How does a small protein grip a surface made largely of nonpolar side chains and backbone amides? The amides need hydrogen-bond partners, while the side chains need complementary shapes to cover them. The target here, cutinase from Aspergillus, poses both problems to a 69-residue minibinder.

Target sequence: MGASGGPKMAELVQTALKQCPDTKVVLGGYSQGAMVVHNADKKLESGQVVGAVTFGDPFKAQKPSNIDQFKTFCASGDPVCLDGGNFMAHLSYGSNAKEAAQFLAQAAGF

Starting binder: QKDKFAALPKKFKKEEKKFSGSGEELFIVVIDPKSKEIAPVYSNAGKPDVNKLFDEIIEILEKKVKASQ

Here is the predicted structure of the unmutated complex.
Amino acid sequence: MGASGGPKMAELVQTALKQCPDTKVVLGGYSQGAMVVHNADKKLESGQVVGAVTFGDPFKAQKPSNIDQFKTFCASGDPVCLDGGNFMAHLSYGSNAKEAAQFLAQAAGF
Amino acid sequence: QKDKFAALPKKFKKEEKKFSGSGEELFIVVIDPKSKEIAPVYSNAGKPDVNKLFDEIIEILEKKVKASQ
Repeated sequence: MGASGGPKMAELVQTALKQCPDTKVVLGGYSQGAMVVHNADKKLESGQVVGAVTFGDPFKAQKPSNIDQFKTFCASGDPVCLDGGNFMAHLSYGSNAKEAAQFLAQAAGF
Repeated sequence: QKDKFAALPKKFKKEEKKFSGSGEELFIVVIDPKSKEIAPVYSNAGKPDVNKLFDEIIEILEKKVKASQ
């Protein structure tokens, strides 16, 4: 199952960089949106996206080839990212916001 | 470069509508290291817990970018 937004996400990234070449781009995706991040990666060039985070990511074992720094959050028990059979874990990522933001800031050089 | 960066949110708002409606929760954040400004693009499926997660990430990220030297 490919997420339909992957090529569109990559297109928006590339449009932003064409207009503003000195900017830093970071991405995030939850569940189906995490699959979009992985599909966008297939259309990106190395260096275009400096960091990405995913949450409840079915493709967490597939490190993106073109995104410079990647961090995935899989809650204990979340079956969507193959860590158990407790679907309530898939709904529990709210406590990861600070760590995710710290990772993305560092990936962008801040 | 500032004028081109400041125009990104309007350009992105048109493109967000083409994303939304597919149930994909995601963001793209473009960061201008010179002005310390960010331009986020959201696609939300109306899930309050995911909306809150992304809002918090982007708020903290913006604060860290603006606090940097």

The binder's first strand pairs with a target strand running from Lys24 to Tyr30, and its two helices lie against target helices. All structures and changes in binding come from computation, and none has been confirmed by measurement. Mutations always refer to the binder.

## Variant 1

Is a variant with Phe5→Tyr, Glu15→Tyr, Leu26→Ser and Ile31→Asp predicted to bind more tightly than the starting design?

No, predicted binding is weaker. Tyr5 loses the phenylalanine's contacts with target Cys20 and Thr23, and Ser26 no longer reaches target Met9. Tyr15 trades a salt bridge to target Lys8 for a hydrogen bond to target Gln19. Asp31 adds hydrogen bonds but places a charge beside target Phe110. The new polar bonds apparently cannot repay the lost nonpolar packing.

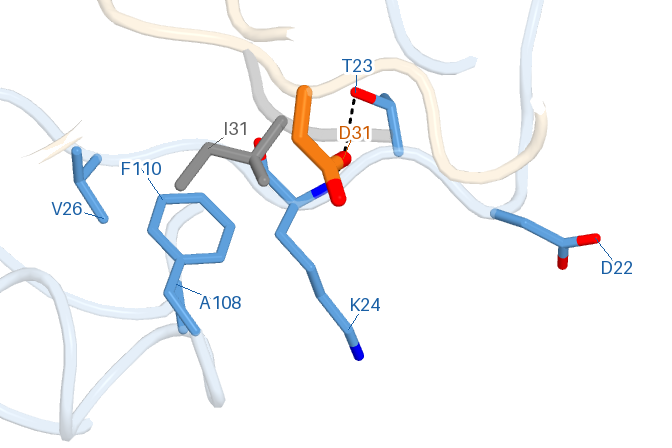
Ile31→Asp near target Thr23, Lys24 and Phe110, with the old side chain gray, the new one orange and target residues blue. Each close-up shows one of several predicted models, with close polar atoms joined by dashes; only those that persist from model to model count as bonds in the text.

## Variant 2

True or false: Lys34→Arg, Phe54→Ala, Ile60→Thr and Val65→Ala strengthen predicted binding.

False; it weakens. Arg34 gains a salt bridge to target Asp22, and Ala65 still touches target Phe110. However, Thr60 slips off target Lys98, and Ala54 cannot replace the ring that lay against target Gly29, Tyr30 and Phe55. That vacancy in the second helix is a plausible cost.

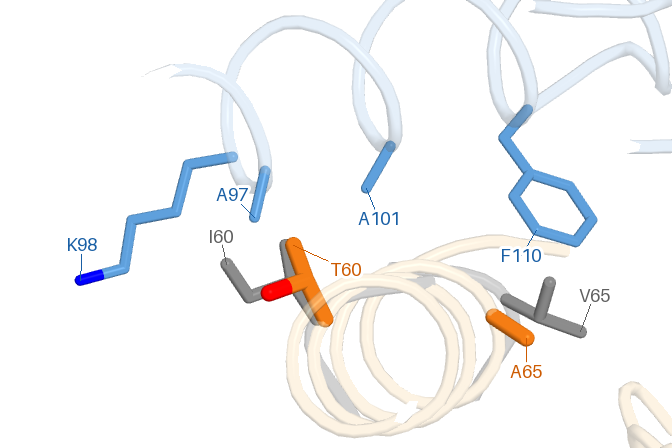
Ile60→Thr and Val65→Ala with target Lys98, Ala101 and Phe110.

## Variant 3

Is predicted binding lower or higher after Phe5→Tyr, Glu25→Lys, Ile31→Glu and Ile57→Ala?

Much lower. Ile57 spans target Phe55, Ala97, Ala100 and Ala101, whereas alanine reaches only Ala97, probably leaving a cavity. Tyr5 just grazes target Cys20, and Glu31 brings a charge to target Phe110. Lys25 preserves the backbone bond to target Tyr30.

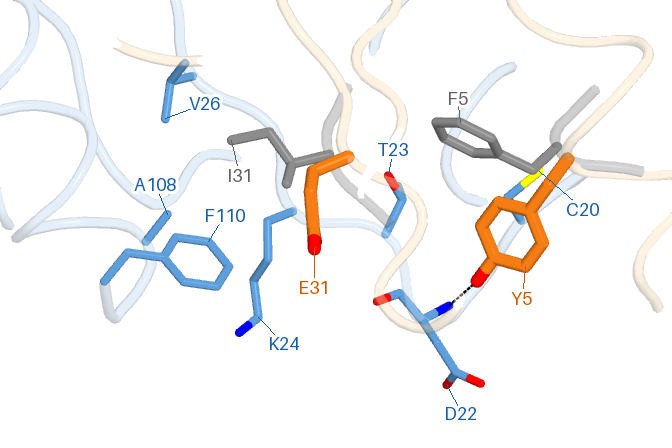
Ile31→Glu and Phe5→Tyr with target Cys20, Thr23, Lys24 and Phe110.

## Variant 4

Do Phe12→Leu, Phe19→Leu, Leu26→Thr and Ile28→Val weaken or strengthen predicted binding?

They strengthen it, and all four are carried forward. In the first helix, binder Leu12 adds target Leu12 and Thr15 to the existing Ala16 contact, while Leu19 keeps target Gly5 and Met9 but leaves Lys8 and Leu12. On the strand, Thr26 retains target Met9 and Val36 and adds Gly33, and Val28 keeps the isoleucine's partners. Smaller side chains may fit better here, and threonine and valine both suit strands, but no single mutation can be credited.

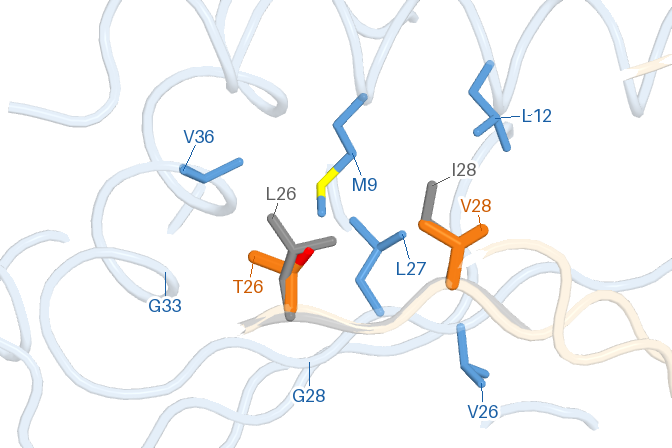
Ile28→Val and Leu26→Thr with target Met9, Leu12, Leu27, Gly33 and Val36.

## Variant 5

True or false: Gln1→Arg, Leu8→Ile, Ile31→Gln and Leu53→Asn should boost affinity over the best design so far.

False; predicted affinity falls sharply. Asn53 hydrogen-bonds to the backbone of target Tyr93 but gives up the leucine's packing on target Phe55 and Ala97. Ile8 abandons target Ala16 and Cys20, Gln31 loses target Val26, and Arg1 finds no lasting partner. Losing nonpolar cover in several places likely outweighs the added hydrogen bonds.

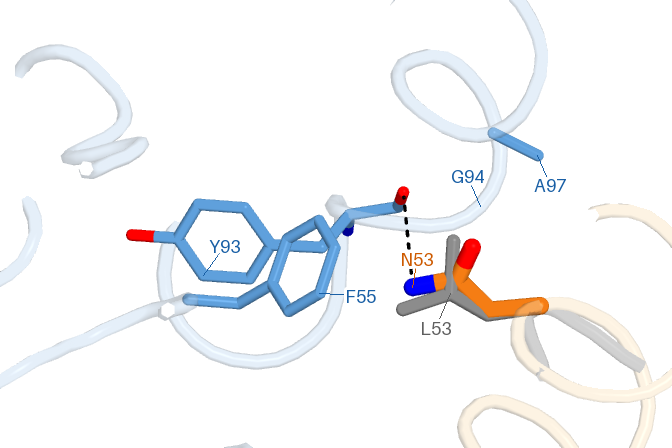
Leu53→Asn with target Phe55, Tyr93, Gly94 and Ala97.

## Variant 6

Would one expect Glu25→Asp, Thr26→Asn, Ile31→Leu and Leu61→Ile to give weaker binding than the best design so far?

No, comparable binding is expected, and the mutations are not kept. Leu31 adds target Ala108 to Val26 and Phe110, while Asn26 loses target Gly33 and Val36. Ile61 exchanges target Ala105 for Ala101, and Asp25 holds the strand pairing. Gains and losses may cancel.

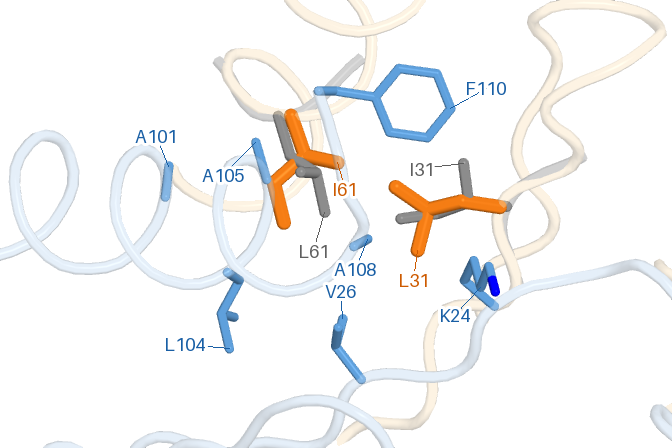
Ile31→Leu and Leu61→Ile with target Val26, Ala101, Leu104, Ala108 and Phe110.

## Variant 7

Is a variant with Lys11→Asn, Glu25→Asp, Asp49→Ser and Ile60→Glu predicted to bind more tightly than the best design so far?

Yes, tighter binding is predicted, and all four are carried forward. Asn11 hydrogen-bonds to target Gln19, where lysine only rested against it. Glu60 leaves target Ala101 but stays beside Lys98, whose charge may suit it, although no salt bridge appears. Asp25 keeps its contacts with target Tyr30, and Ser49 has no stable partner. Binder Lys18 also gains a salt bridge to target Glu11. Better polar matching at the rim is a possible explanation.

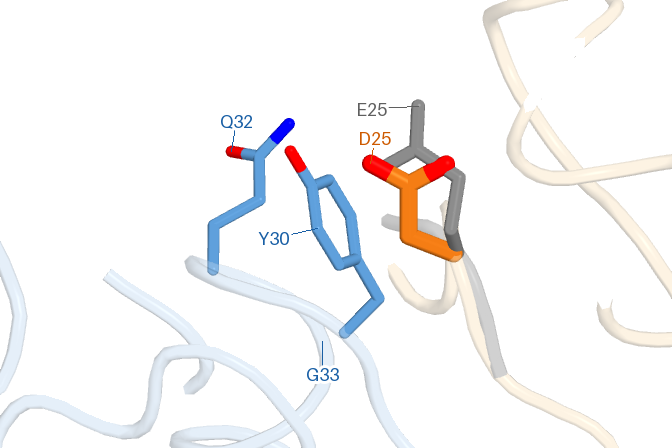
Glu25→Asp with target Tyr30, Gln32 and Gly33.

## Variant 8

True or false: Glu15→Gln, Leu53→Phe, Glu60→Ser and Lys64→Ile strengthen predicted binding.

False; it is essentially unchanged, so the best design so far stands. Gln15 removes a like-charge pairing with target Glu11, and Phe53 adds target Gly94 to the leucine's contacts. Ser60 only brushes target Lys98, while Ile64 keeps the lysine's partners. Position 53 seems able to hold a larger nonpolar group.

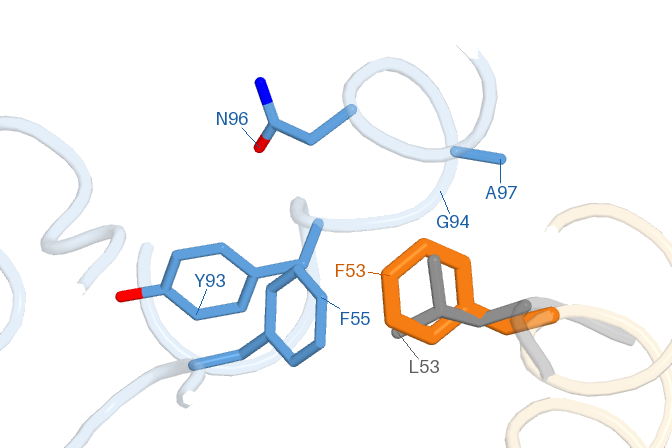
Leu53→Phe with target Phe55, Tyr93, Gly94 and Ala97.

## Variant 9

Is predicted binding lower or higher after Leu8→Tyr, Phe27→Leu, Lys36→Gln and Phe54→Leu?

Far lower. Binder Leu27 keeps its backbone bond to target Gly28 but misses target Leu27 and Leu104, and Leu54 falls short of target Tyr30. Tyr8 shifts from target Ala16 and Gln19 toward Thr23, while Gln36 stays on target Phe110. Leucine is nonpolar, but it appears to lack the reach of either ring.

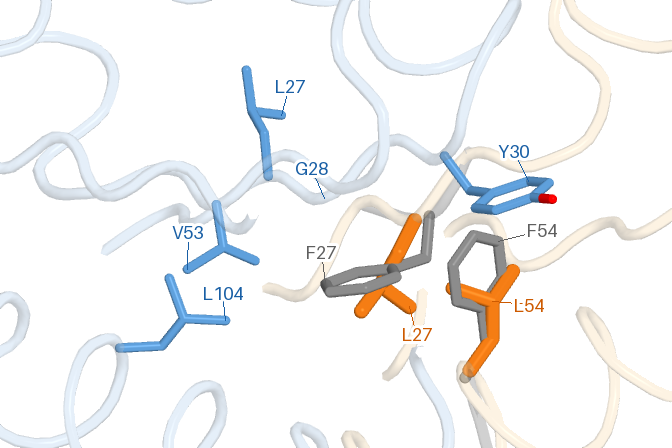
Phe27→Leu and Phe54→Leu with target Leu27, Gly28, Tyr30 and Leu104.

## Variant 10

Do Asn11→Asp, Glu15→Leu, Phe27→Leu and Ile31→Met weaken or strengthen predicted binding?

They weaken it. Asp11 still bonds to target Gln19, Leu15 keeps target Leu12 and Thr15, and Met31 adds target Val26 and Ala108. The clearest loss again comes at binder position 27, which releases target Leu27 and Leu104, and binder Phe54 also leaves target Tyr30. This points to the missing ring without isolating it.

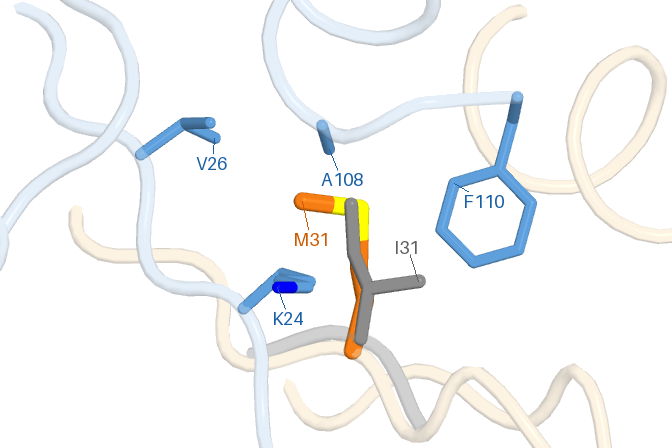
Ile31→Met with target Lys24, Val26, Ala108 and Phe110.

## Variant 11

True or false: Ser22→Trp, Val50→Met, Lys64→His and Val65→Tyr should boost affinity.

False; predicted affinity drops steeply. Trp22 settles against target Ser4 and Lys8, which serine hardly reaches. Met50 and Tyr65 keep their respective partners, target Tyr30 and Phe110, and His64 loses only target Ala101. The contacts do not explain so large a drop.

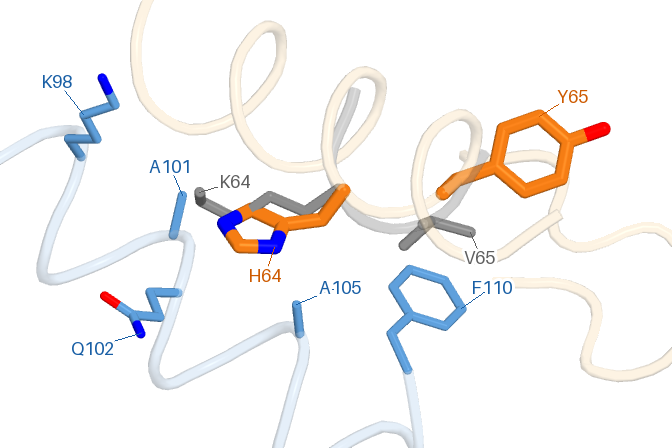
Lys64→His and Val65→Tyr with target Ala101, Gln102, Ala105 and Phe110.

## Variant 12

Would one expect Leu12→Tyr, Glu24→Lys, Phe54→Ser and Glu56→Gln to give weaker binding than the best design so far?

Yes, much weaker binding is expected. Ser54 loses target Tyr30, as alanine and leucine do at this position. Tyr12 bonds to the backbone of target Leu12 but leaves Thr15, and binder Val28 loses its hold on target Leu12. Lys24 and Gln56 remain marginal. Both the vacancy at 54 and the bulk at 12 may contribute.

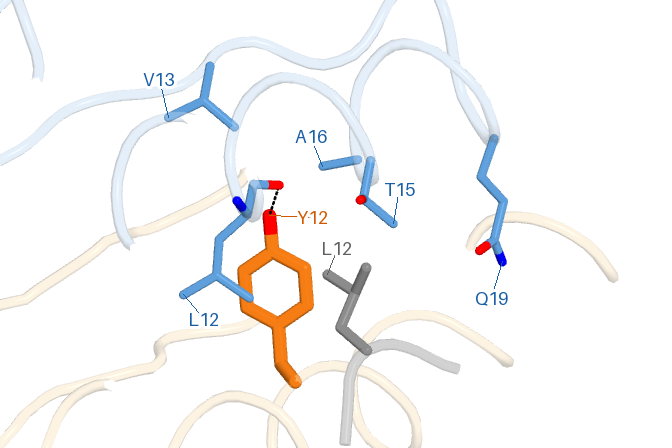
Leu12→Tyr with target Leu12, Thr15 and Ala16.

## Variant 13

Is a variant with Phe5→Ala, Lys18→Ile, Ile31→Glu and Glu56→Lys predicted to bind more tightly than the best design so far?

No, predicted binding is far weaker. Ile18 gains packing along the target helix but forfeits the salt bridge to target Glu11, and Lys56 picks up target Ala97. Ala5 loses target Thr23, and binder Leu8 and Asn11 lose their hold on target Gln19. Glu31 again sets a carboxylate, costly to strip of water, against target Phe110.

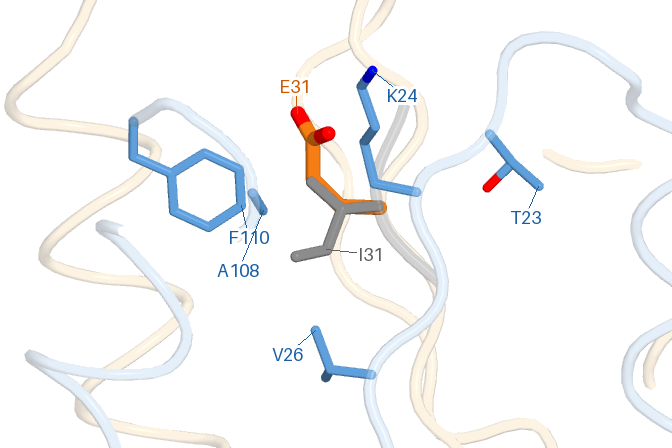
Ile31→Glu with target Thr23, Lys24 and Phe110.

## Variant 14

True or false: Leu8→Gln, Ser22→Glu, Val30→Leu and Glu60→Gln strengthen predicted binding.

False; it declines. Glu22 forms a salt bridge with target Lys8, Leu30 moves from target Thr23 to Ala16 and Val25, and Gln60 stays on target Lys98. Polar Gln8, however, gives up the leucine's packing on target Ala16, Gln19 and Cys20, and binder Asn11 loses its hydrogen bond. A loosened first helix may outweigh the new charge pair.

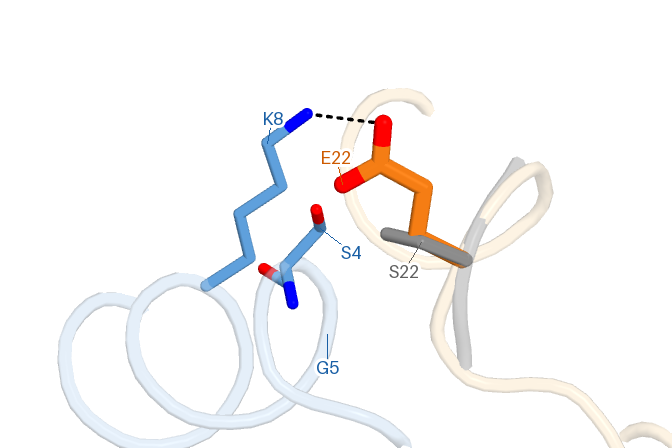
Ser22→Glu with target Ser4, Gly5 and Lys8.

## Variant 15

Is predicted binding lower or higher after Phe27→Trp, Val30→Ile, Lys36→Glu and Leu61→Phe?

Much lower. Trp27 reaches target Gly29 and Phe55 but leaves target Leu27 and Leu104, the same pair that leucine misses. Ile30, Glu36 and Phe61 keep their predecessors' partners, while binder Lys18 loses its salt bridge. Position 27 seems to need a particular shape, which extra size does not supply.

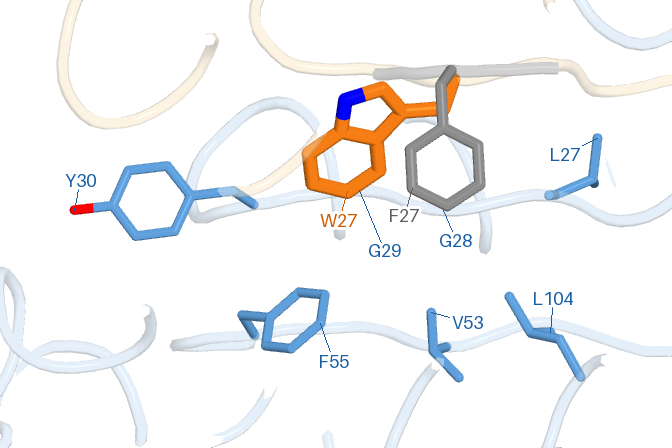
Phe27→Trp with target Leu27, Gly28, Gly29, Phe55 and Leu104.

## Variant 16

Do Leu8→Arg, Val30→Phe, Glu60→Arg and Leu61→Ile weaken or strengthen predicted binding?

They weaken it. Phe30 trades target Thr23 for Leu12, Ala16 and Val25, while Arg8 retains only a glancing contact with target Cys20 and binder Asn11 loses its bond. The first helix may be displaced. Arg60 puts a positive charge by target Lys98, and Ile61 again swaps target Ala105 for Ala101.

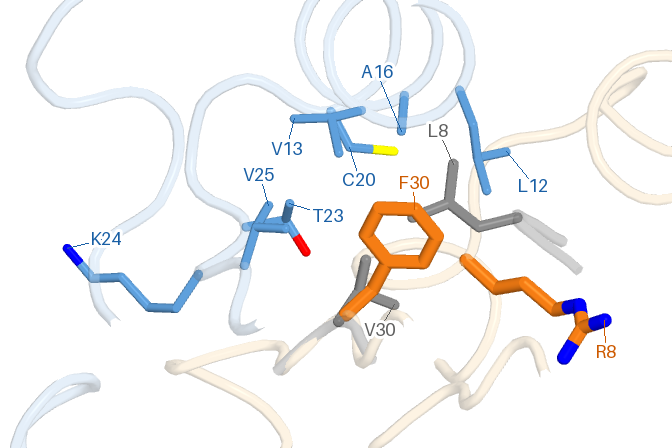
Val30→Phe and Leu8→Arg with target Leu12, Ala16, Cys20, Thr23 and Val25.

## Variant 17

True or false: Leu12→Phe, Glu15→Asp, Asp25→Gly and Glu56→Lys should boost affinity.

False; predicted affinity goes down. Phe12 touches target Leu12 in place of Thr15 and Ala16. Asp15 gains a salt bridge to target Lys8 and Lys56 reaches target Ala97, but binder Asn11 and Lys18 lose their polar bonds. Gly25 keeps the backbone bond to target Tyr30 without the packing, and its flexibility may destabilize the strand.

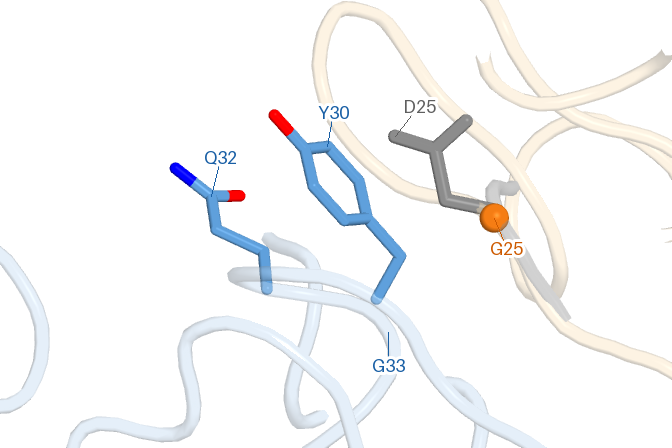
Asp25→Gly with target Tyr30, Gln32 and Gly33.

## Variant 18

Would one expect Lys4→His, Asn11→Ser, Leu19→Arg and Glu60→Tyr to give weaker binding than the best design so far?

Yes, weaker binding is expected. Arg19 leaves target Gly5 and Met9 and retains only Lys8, a like charge. Ser11, perhaps too short, makes no hydrogen bond to target Gln19. Tyr60 adds target Ala97 and His4 stays peripheral, which apparently does not compensate.

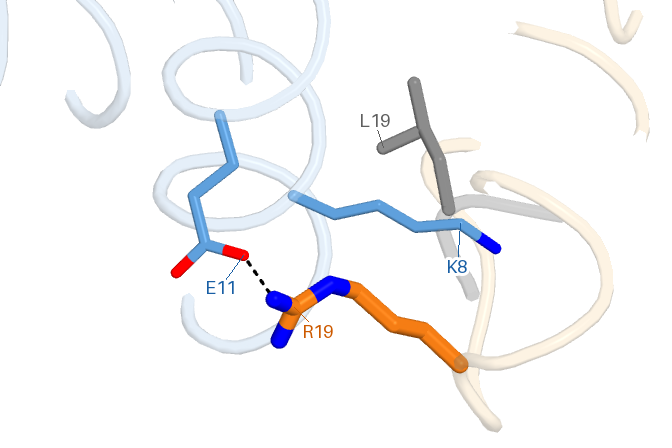
Leu19→Arg with target Lys8 and Glu11, the old binder overlaid on the new pose.

## Variant 19

Is a variant with Phe5→Trp, Leu8→Phe, Val30→Gly and Ile31→Val predicted to bind more tightly than the best design so far?

No, predicted binding is weaker. Trp5 and Gly30 both give up packing on target Thr23, and Phe8 scarcely reaches the leucine's patch. Val31 keeps the strand pairing and adds target Ala108. The larger rings seem unable to seat the first helix, where Asn11 again loses its bond.

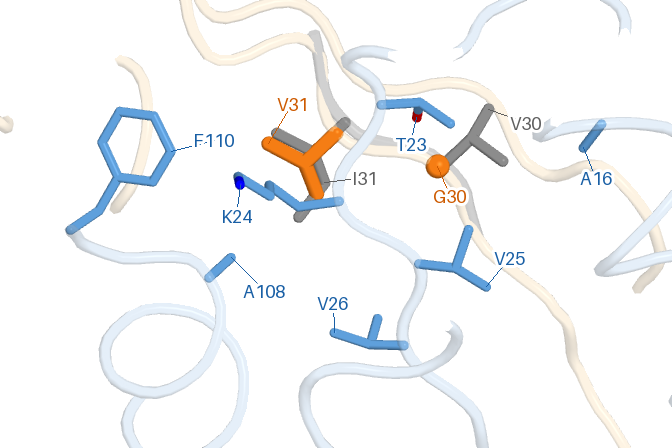
Ile31→Val and Val30→Gly with target Thr23, Lys24, Ala108 and Phe110.

## What the target wants

The best design overall is variant 7, which includes the mutations of variant 4 and is predicted to bind more tightly than the start.

Final binder: QKDKFAALPKNLKKEEKKLSGSGEDTFVVVIDPKSKEIAPVYSNAGKPSVNKLFDEIIEELEKKVKASQ

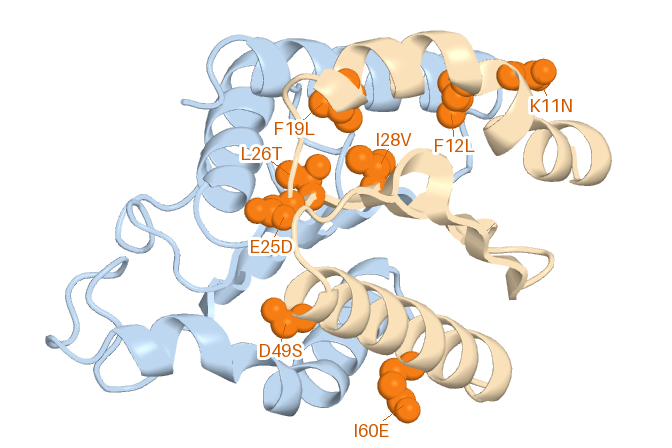
The final complex, with the target pale blue, the binder pale orange and side chains that differ from the start as orange spheres.

Because mutations come in groups, each preference is an inference. The predictions favor a strand whose positions 25, 27, 29 and 31 pair with the backbone of target Tyr30, Gly28, Val26 and Lys24. It carries compact Thr26 and Val28, phenylalanine at 27 to reach target Leu104, and isoleucine or leucine at 31 beside target Phe110.

In the first helix, they favor Phe5 and leucines at 8, 12 and 19, with Asn11 and Lys18 meeting target Gln19 and Glu11. In the second, they favor leucine or phenylalanine at 53, Phe54 against target Tyr30, and Ile57 and Leu61 covering the alanine-rich target helix, with Glu60 near target Lys98.

They disfavor shrinking Phe54 or Ile57, resizing Phe27, restoring a ring at 12, and placing polar or charged groups at 8, 19, 31 or 53. In these models, a new hydrogen bond or salt bridge seldom makes up for lost nonpolar fit.